Shaping a nanobody against COP9 signalosome subunit 7a

Our target is COP9 signalosome complex subunit 7a from Neoptera, possibly just one domain of it: MTNMKDSATTTASSSSNPLEQFVLLAKSAKGAAAMELIRQVLSAPGVHVFGELLDMPNIKELENGPNINYYRTLKLFAYGTYRQYLENKDQLLELSIAEKKKLQHLTIVTLATKLKVRFL

Our starting binder is this nanobody: QVQLVESGGGSVQAGGSLRLSCAASGYTSGLYIRGWFRQAPGKEREGVAALNTLLGLTYYADSVKGRFTVSLDNAKNTVYLQMNSLKPEDTALYYCAAQRDTGGNLGDLDDVDYWGQGTQVTVSA

This is the structural model for those sequences.
């Protein structure tokens, strides 16, 4: 989440929403290109929100093929935890050291969000 | 509240197949973990297969891997257990189970929020 203003500031917000470039690329990325895009997103510094990318048709299509591990891993970064990665490695991409550290950081955010909803 | 209704149980000879269904109704928003447990006579209830519908992750007990498949039909809010190559050891009362919290272990009894009434599966030699 980066933009506090709407469409009137789309140009000004491009540097504040690092997922934007990946969403644009996903409009034309299919198959192997979509898989490579996901790998890049997982390791990209500052990319912590993934929902818009998950909804892109070319990305979603991976859910129905032999490369479902890419889509599952993107969902894991969006909604899951590092513990779920450790418990389900056979259904996910093998993560680099950098990607593991990013997932660990994201896990703190995910758990804080769940605790906040429980207390509200 | 949530209601889970199983169907598809019955008797079959070893090597045969059955498909169990579990339809969920009521307040099912956020009901992310869906799965199957079974209880054979004189044994404790055990996890068979489960699906984390948010993450798309599955769990299978070692004794059923490669033979059983769990799946979800979102439109019907129904989870299926396809059971192939059935063995007499698969004879049990099969329970549909559901869980809202995605932080629990797949197939863990302690994390189940809702249970069905069970459907009998009997596999004869």
């Amino acid at each position: 989440m980066t933009n506090m203003k709407d469409s009137a500031t789309t140009t000004a917000s491009s540097s504040s929403n690092p997922l934007e470039q990946f969403v644009l690329l996903a409009k034309s990325a299919k198959g192997a290109a979509a898989m490579e895009l996901i790998r890049q997103v997982l390791s990209a510094p500052g990319v912590h929100v993934f929902g818009e990318l998950l909804d892109m048709p070319n990305i979603k299509e991976l859910e129905n093929g032999p490369n479902i591990n890419y889509y599952r891993t993107l969902k894991l970064f969006a909604y899951g935890t590092y513990r779920q990665y450790l418990e389900n490695k056979d259904q996910l991409l093998e993560l680099s050291i950098a990607e593991k550290k990013k997932l660990q950081h994201l896990t703190i955010v995910t758990l804080a969000t769940k605790l906040k909803v429980r207390f509200l | 509240q949530v209601q889970l209704v199983e169907s598809g149980g019955g008797s079959v000879q070893a090597g045969g197949s059955l498909r169990l269904s579990c339809a969920a109704s009521g307040y099912t928003s956020g009901l992310y973990i869906r799965g199957w447990f079974r209880q054979a006579p004189g044994k404790e209830r055990e996890g068979v297969a489960a699906l984390n519908t948010l993450l798309g992750l599955t769990y299978y007990a070692d004794s059923v891997k490669g033979r059983f498949t769990v799946s979800l039909d979102n439109a019907k809010n129904t989870v299926y257990l396809q059971m192939n190559s059935l063995k007499p050891e698969d004879t049990a009362l099969y329970y549909c189970a559901a869980q809202r919290d995605t932080g629990g272990n797949l197939g863990d009894l302690d994390d189940v929020d809702y249970w069905g009434q069970g459907t009998q599966v009997t596999v004869s030699a």

The site is mostly helical, taking in target residues Arg72, Lys75, Leu76, Tyr79, Arg83, Gln84, Glu87, Asn88 and Lys114, with Gly80, Thr81, Gln91 and Leu92 in loops. The nanobody meets it through its CDR2 loop, including positions 52 to 59, and its CDR3 loop, including 102 to 105. Numbering runs sequentially along each chain, not by an antibody scheme.

Every structure and change in binding here is a computer prediction, not an observation. Each round makes replacements in the best nanobody so far, which we call the reference, and is judged against it.

We begin with Asn52 to Tyr, and predicted affinity decreases sharply. The asparagine only grazes the target's Gln84, yet with tyrosine the model cannot place the nanobody reliably. So faint a contact does not explain the loss; perhaps the asparagine helps shape CDR2.

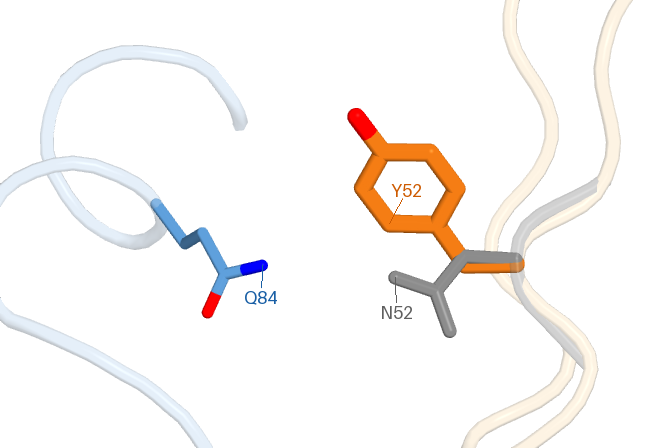
Asn52 to Tyr, laid onto the reference pose near target Gln84, with the old side chain gray, the new one orange and the target blue. The close-ups each come from a single predicted structure, whose polar contacts are dashed; the description keeps to bonds found in a majority of the models.

Next comes Gly56 to Gln, which leaves predicted affinity essentially unchanged. The backbone hydrogen bond to the target's Arg72 survives, while the new side chain lies against Glu63 and hydrogen bonds to it and Lys75. Exposed polar groups already bond well with water, which may be why these additions gain nothing. The reference keeps glycine.

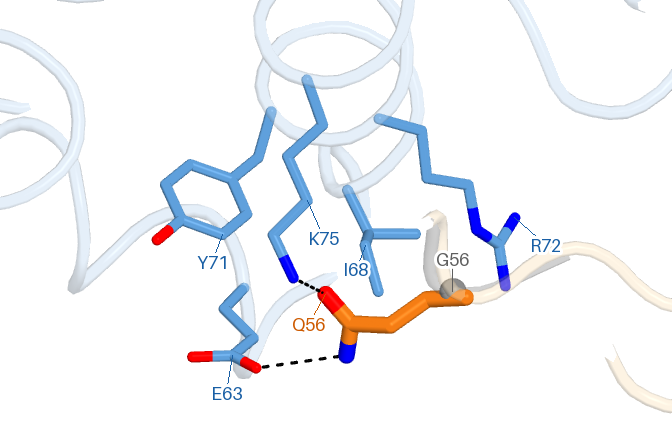
Gly56 to Gln, with target Glu63, Arg72 and Lys75.

With Leu55 to Thr, predicted affinity decreases steeply. The leucine nestles among the target's Lys75, Leu76, Tyr79 and Gly80, where a ring, an aliphatic side chain and the stem of a lysine offer a greasy surface. Threonine, shorter and partly polar, probably cannot cover it, and no dependable complex emerges.

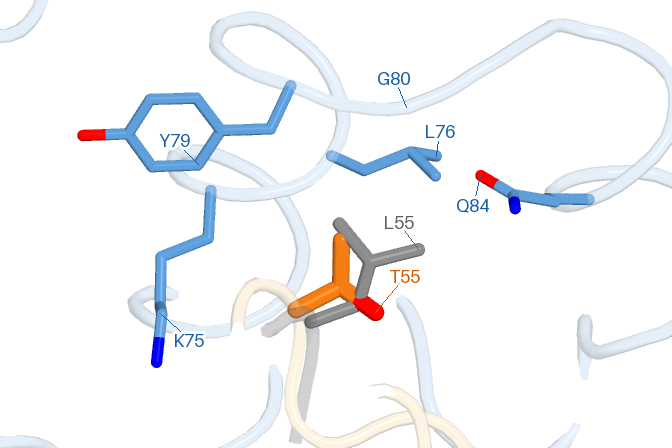
Leu55 to Thr, with target Lys75, Leu76, Tyr79 and Gly80.

Now we try Asn52 to Gly, and there is a large decrease in predicted affinity. The binding arrangement becomes uncertain, as it did with tyrosine. Since removing the side chain hurts as well as enlarging it, crowding near the target's Gln84 cannot be the whole story.

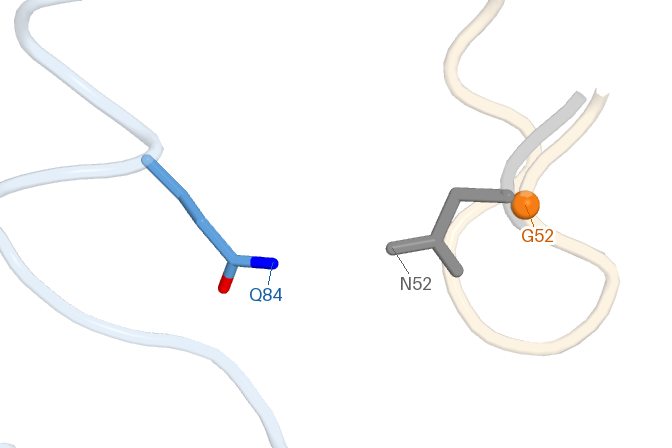
Asn52 to Gly, beside target Gln84.

Leu55 to Ser follows, and predicted affinity decreases greatly. Serine offers even less hydrocarbon than threonine to the patch around the target's Leu76 and Tyr79, and the model again finds no convincing fit. Both results suggest that this spot needs nonpolar bulk.

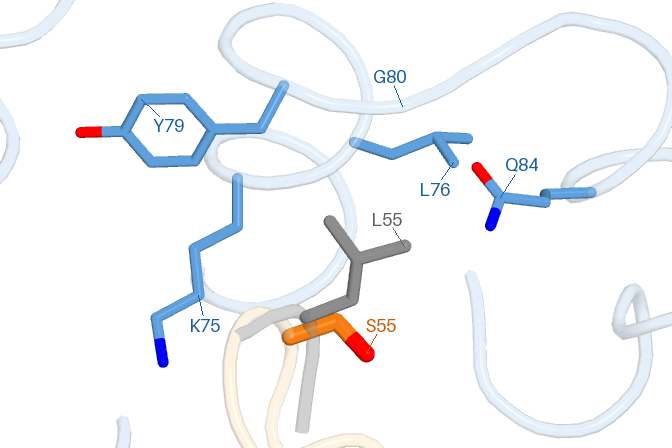
Leu55 to Ser, laid onto the reference pose among target Lys75, Leu76, Tyr79 and Gly80.

For Leu57 to Gln, the decrease in predicted affinity is large. This leucine rests against the target's Asn88, Gln91 and Leu92; with glutamine, the nanobody has no well-defined position. Despite the neighboring amides, the surface seems to favor hydrophobic packing over another polar group.

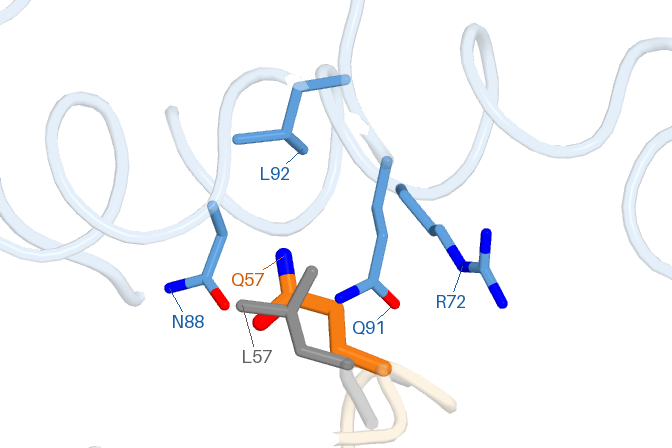
Leu57 to Gln, laid onto the reference pose near target Asn88, Gln91 and Leu92.

In CDR3 we make Thr102 to Asp and Gly103 to Glu together, and predicted affinity increases. Position 102 keeps its backbone hydrogen bond to the target's Gln84 and adds a salt bridge to Lys114. Glu103 also pairs with that lysine, which the glycine hardly reached. Complementing the positive charge is the likely benefit, though this round cannot divide the credit. Both replacements enter the reference.

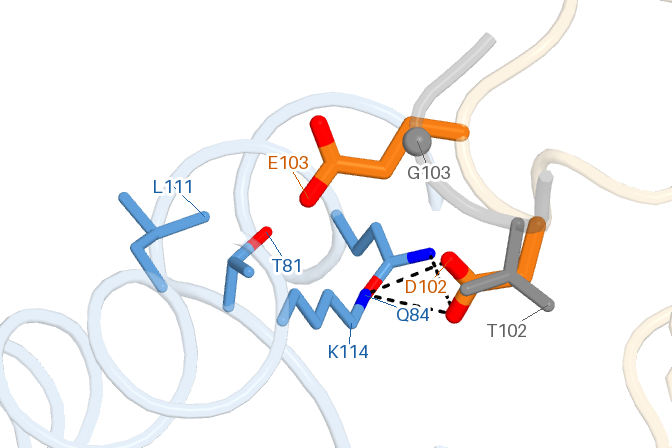
Thr102 to Asp and Gly103 to Glu, with target Gln84 and Lys114.

When we change Asn105 to Arg, predicted affinity increases. The asparagine had no lasting contact, whereas the long, positive arginine forms a salt bridge with the target's Glu87. The nanobody's Glu103 also gains a backbone hydrogen bond to the target's Arg83. These gains apparently outweigh bringing Arg105 near the like charge of Arg83, and we carry the arginine forward.

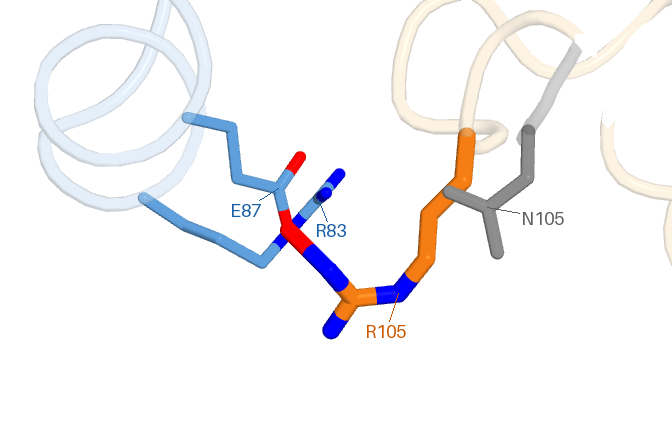
Asn105 to Arg, with target Arg83 and Glu87.

The next round combines Leu55 to Pro with Gly56 to Ser, and predicted affinity decreases heavily. The original residues supply the packing around the target's Tyr79 and the backbone bond to Arg72, but the variant has no trustworthy structure to compare. Either replacement could distort the loop, and this pairing cannot separate them.

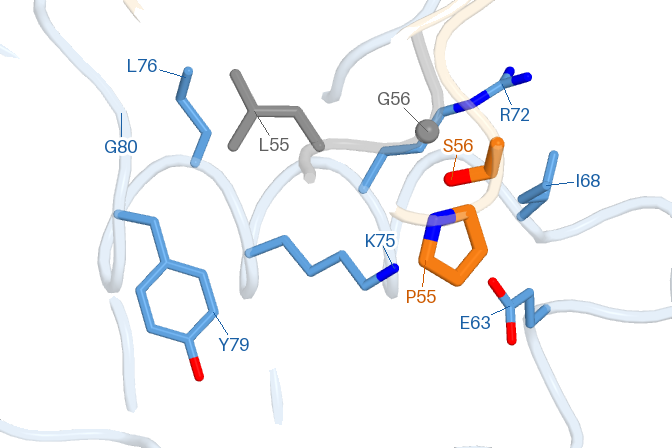
Leu55 to Pro and Gly56 to Ser, laid onto the reference pose near target Arg72, Lys75, Leu76 and Tyr79.

After Asp102 to Asn, predicted affinity holds about level. The backbone bond to the target's Gln84 remains, and the salt bridge to Lys114 becomes a neutral hydrogen bond. A charge at 102 therefore looks dispensable, at least with Glu103 beside it. Aspartate stays in the reference.

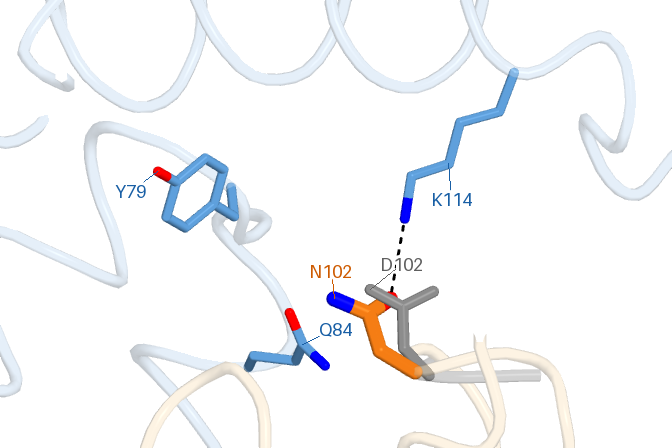
Asp102 to Asn, with target Gln84 and Lys114.

Then we take Leu55 to Pro alone, and predicted affinity decreases drastically. The model again fails to settle on a complex, so proline needs no help from Ser56 to do the damage. Although nonpolar, it is short and constrains the backbone, and probably cannot reach into the target's Leu76 and Tyr79 patch as leucine does.

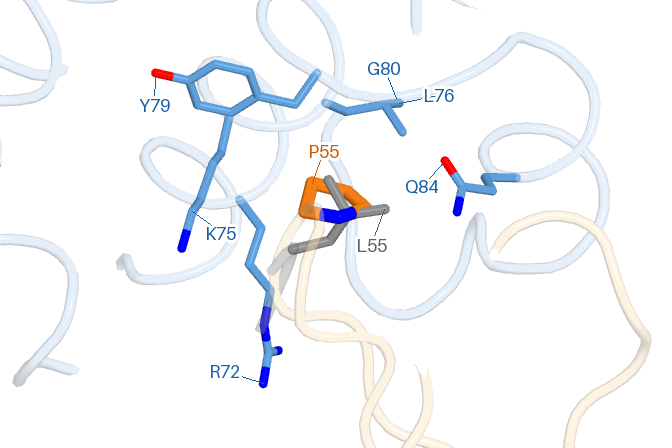
Leu55 to Pro, with target Lys75, Leu76, Tyr79 and Gly80.

Pairing Leu55 to Glu with Arg105 to Asn brings a major decrease in predicted affinity. No reliable arrangement is found. The variant puts a charge where leucine met a hydrophobic patch and gives up the arginine that paired with the target's Glu87. Earlier designs docked with Asn105, so suspicion falls mainly on the glutamate, though it is not tested alone.

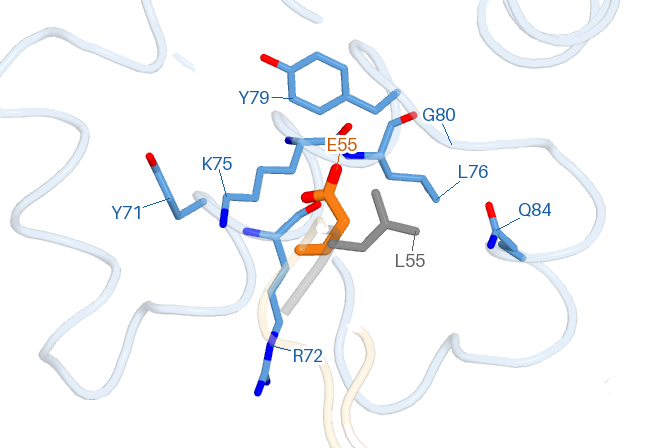
Leu55 to Glu, laid onto the reference pose near target Lys75, Leu76, Tyr79 and Gly80.

We turn to Leu57 to Phe, and predicted affinity increases. The ring keeps leucine's contacts with the target's Asn88, Gln91 and Leu92 and extends to Arg72. Elsewhere, the nanobody's Tyr59 now leans on Asn88 and hydrogen bonds to it, and Arg105 bonds to the backbone of Glu87. Thr58 loses its side-chain bond to the target's Gln91, and Glu103 its backbone bond to Arg83. Broader nonpolar coverage plausibly drives the gain, consistent with glutamine's poor showing here. Phe57 joins the reference.

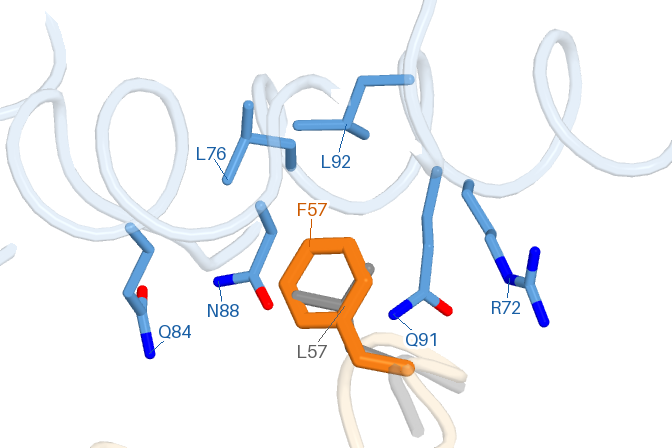
Leu57 to Phe, with target Arg72, Asn88, Gln91 and Leu92.

With Thr58 to Tyr, predicted affinity decreases by a wide margin. The backbone bond to the target's Gln91 persists, but other contacts shift. The nanobody's Leu54 gains a backbone bond to Lys75, and Phe57 touches Leu76, while Tyr59 lets go of Asn88 and Arg105 loses its bond to the Glu87 backbone. The bulky ring may tilt the nanobody into a poorer fit.

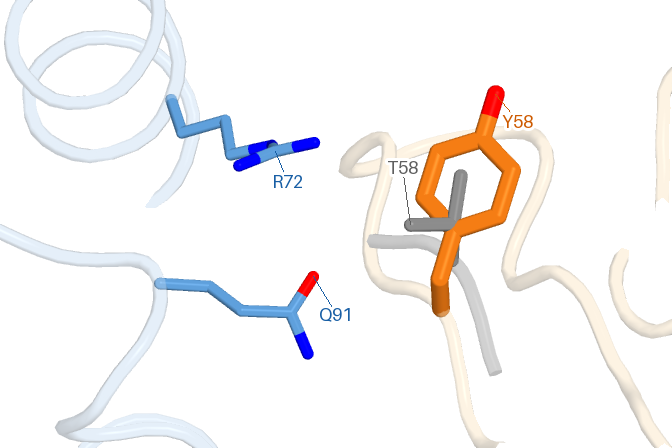
Thr58 to Tyr, with target Arg72 and Gln91.

We also try Asn52 to Ile, and predicted affinity decreases severely. A side chain near asparagine's size, but nonpolar, again leaves the complex unresolved. The light touch on the target's Gln84 explains none of the losses here; a structural role for the asparagine's amide would fit all three.

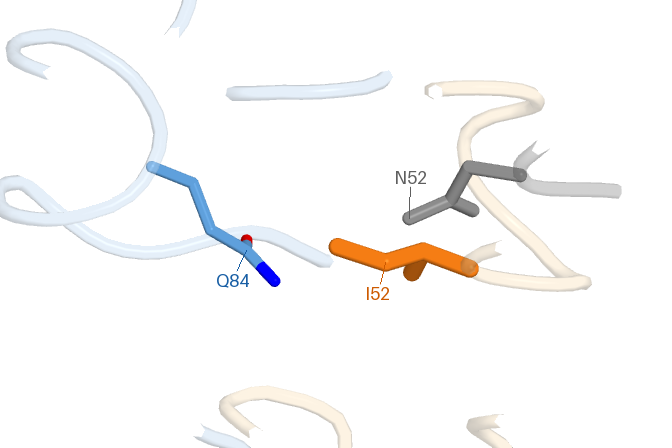
Asn52 to Ile, beside target Gln84.

The best design overall carries Leu57 to Phe, Thr102 to Asp, Gly103 to Glu and Asn105 to Arg. Its predicted affinity is far above the starting nanobody's, and its interface is modelled with confidence.

Here is its sequence: QVQLVESGGGSVQAGGSLRLSCAASGYTSGLYIRGWFRQAPGKEREGVAALNTLLGFTYYADSVKGRFTVSLDNAKNTVYLQMNSLKPEDTALYYCAAQRDDEGRLGDLDDVDYWGQGTQVTVSA

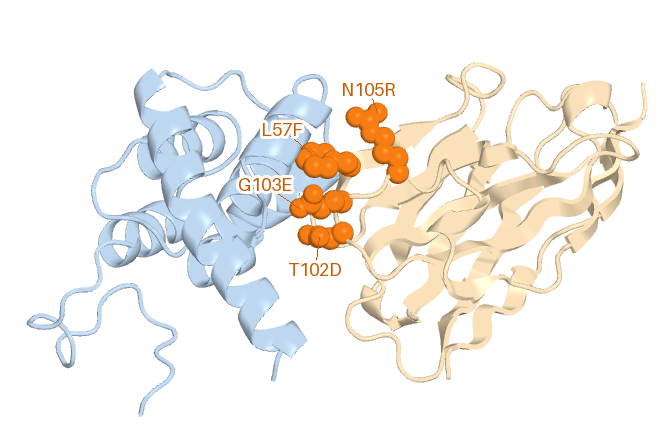
The whole final complex, with the target pale blue, the nanobody pale orange and the side chains that differ from the start as orange spheres.

So what does this target want? The predictions favor a hydrophobic center in CDR2: Leu54 against the target's Tyr79, Leu55 among Lys75, Leu76, Tyr79 and Gly80, and aromatic Phe57 spanning Arg72, Asn88, Gln91 and Leu92. Around it, the nanobody's Gly56 and Thr58 make backbone bonds to Arg72 and Gln91, and Tyr59 engages Asn88.

In CDR3, they favor aspartate or asparagine at 102, facing the target's Gln84 and Lys114, and arginine at 105, reaching Glu87. Glu103 arrives as part of a favorable pair, but it is not among the final model's steady contacts.

They argue against small polar residues, proline and probably charge at 55, against glutamine at 57, and against tyrosine's bulk at 58. Extra polar contacts from 56 bring no predicted benefit. And they favor leaving Asn52 alone, however little of the target it touches.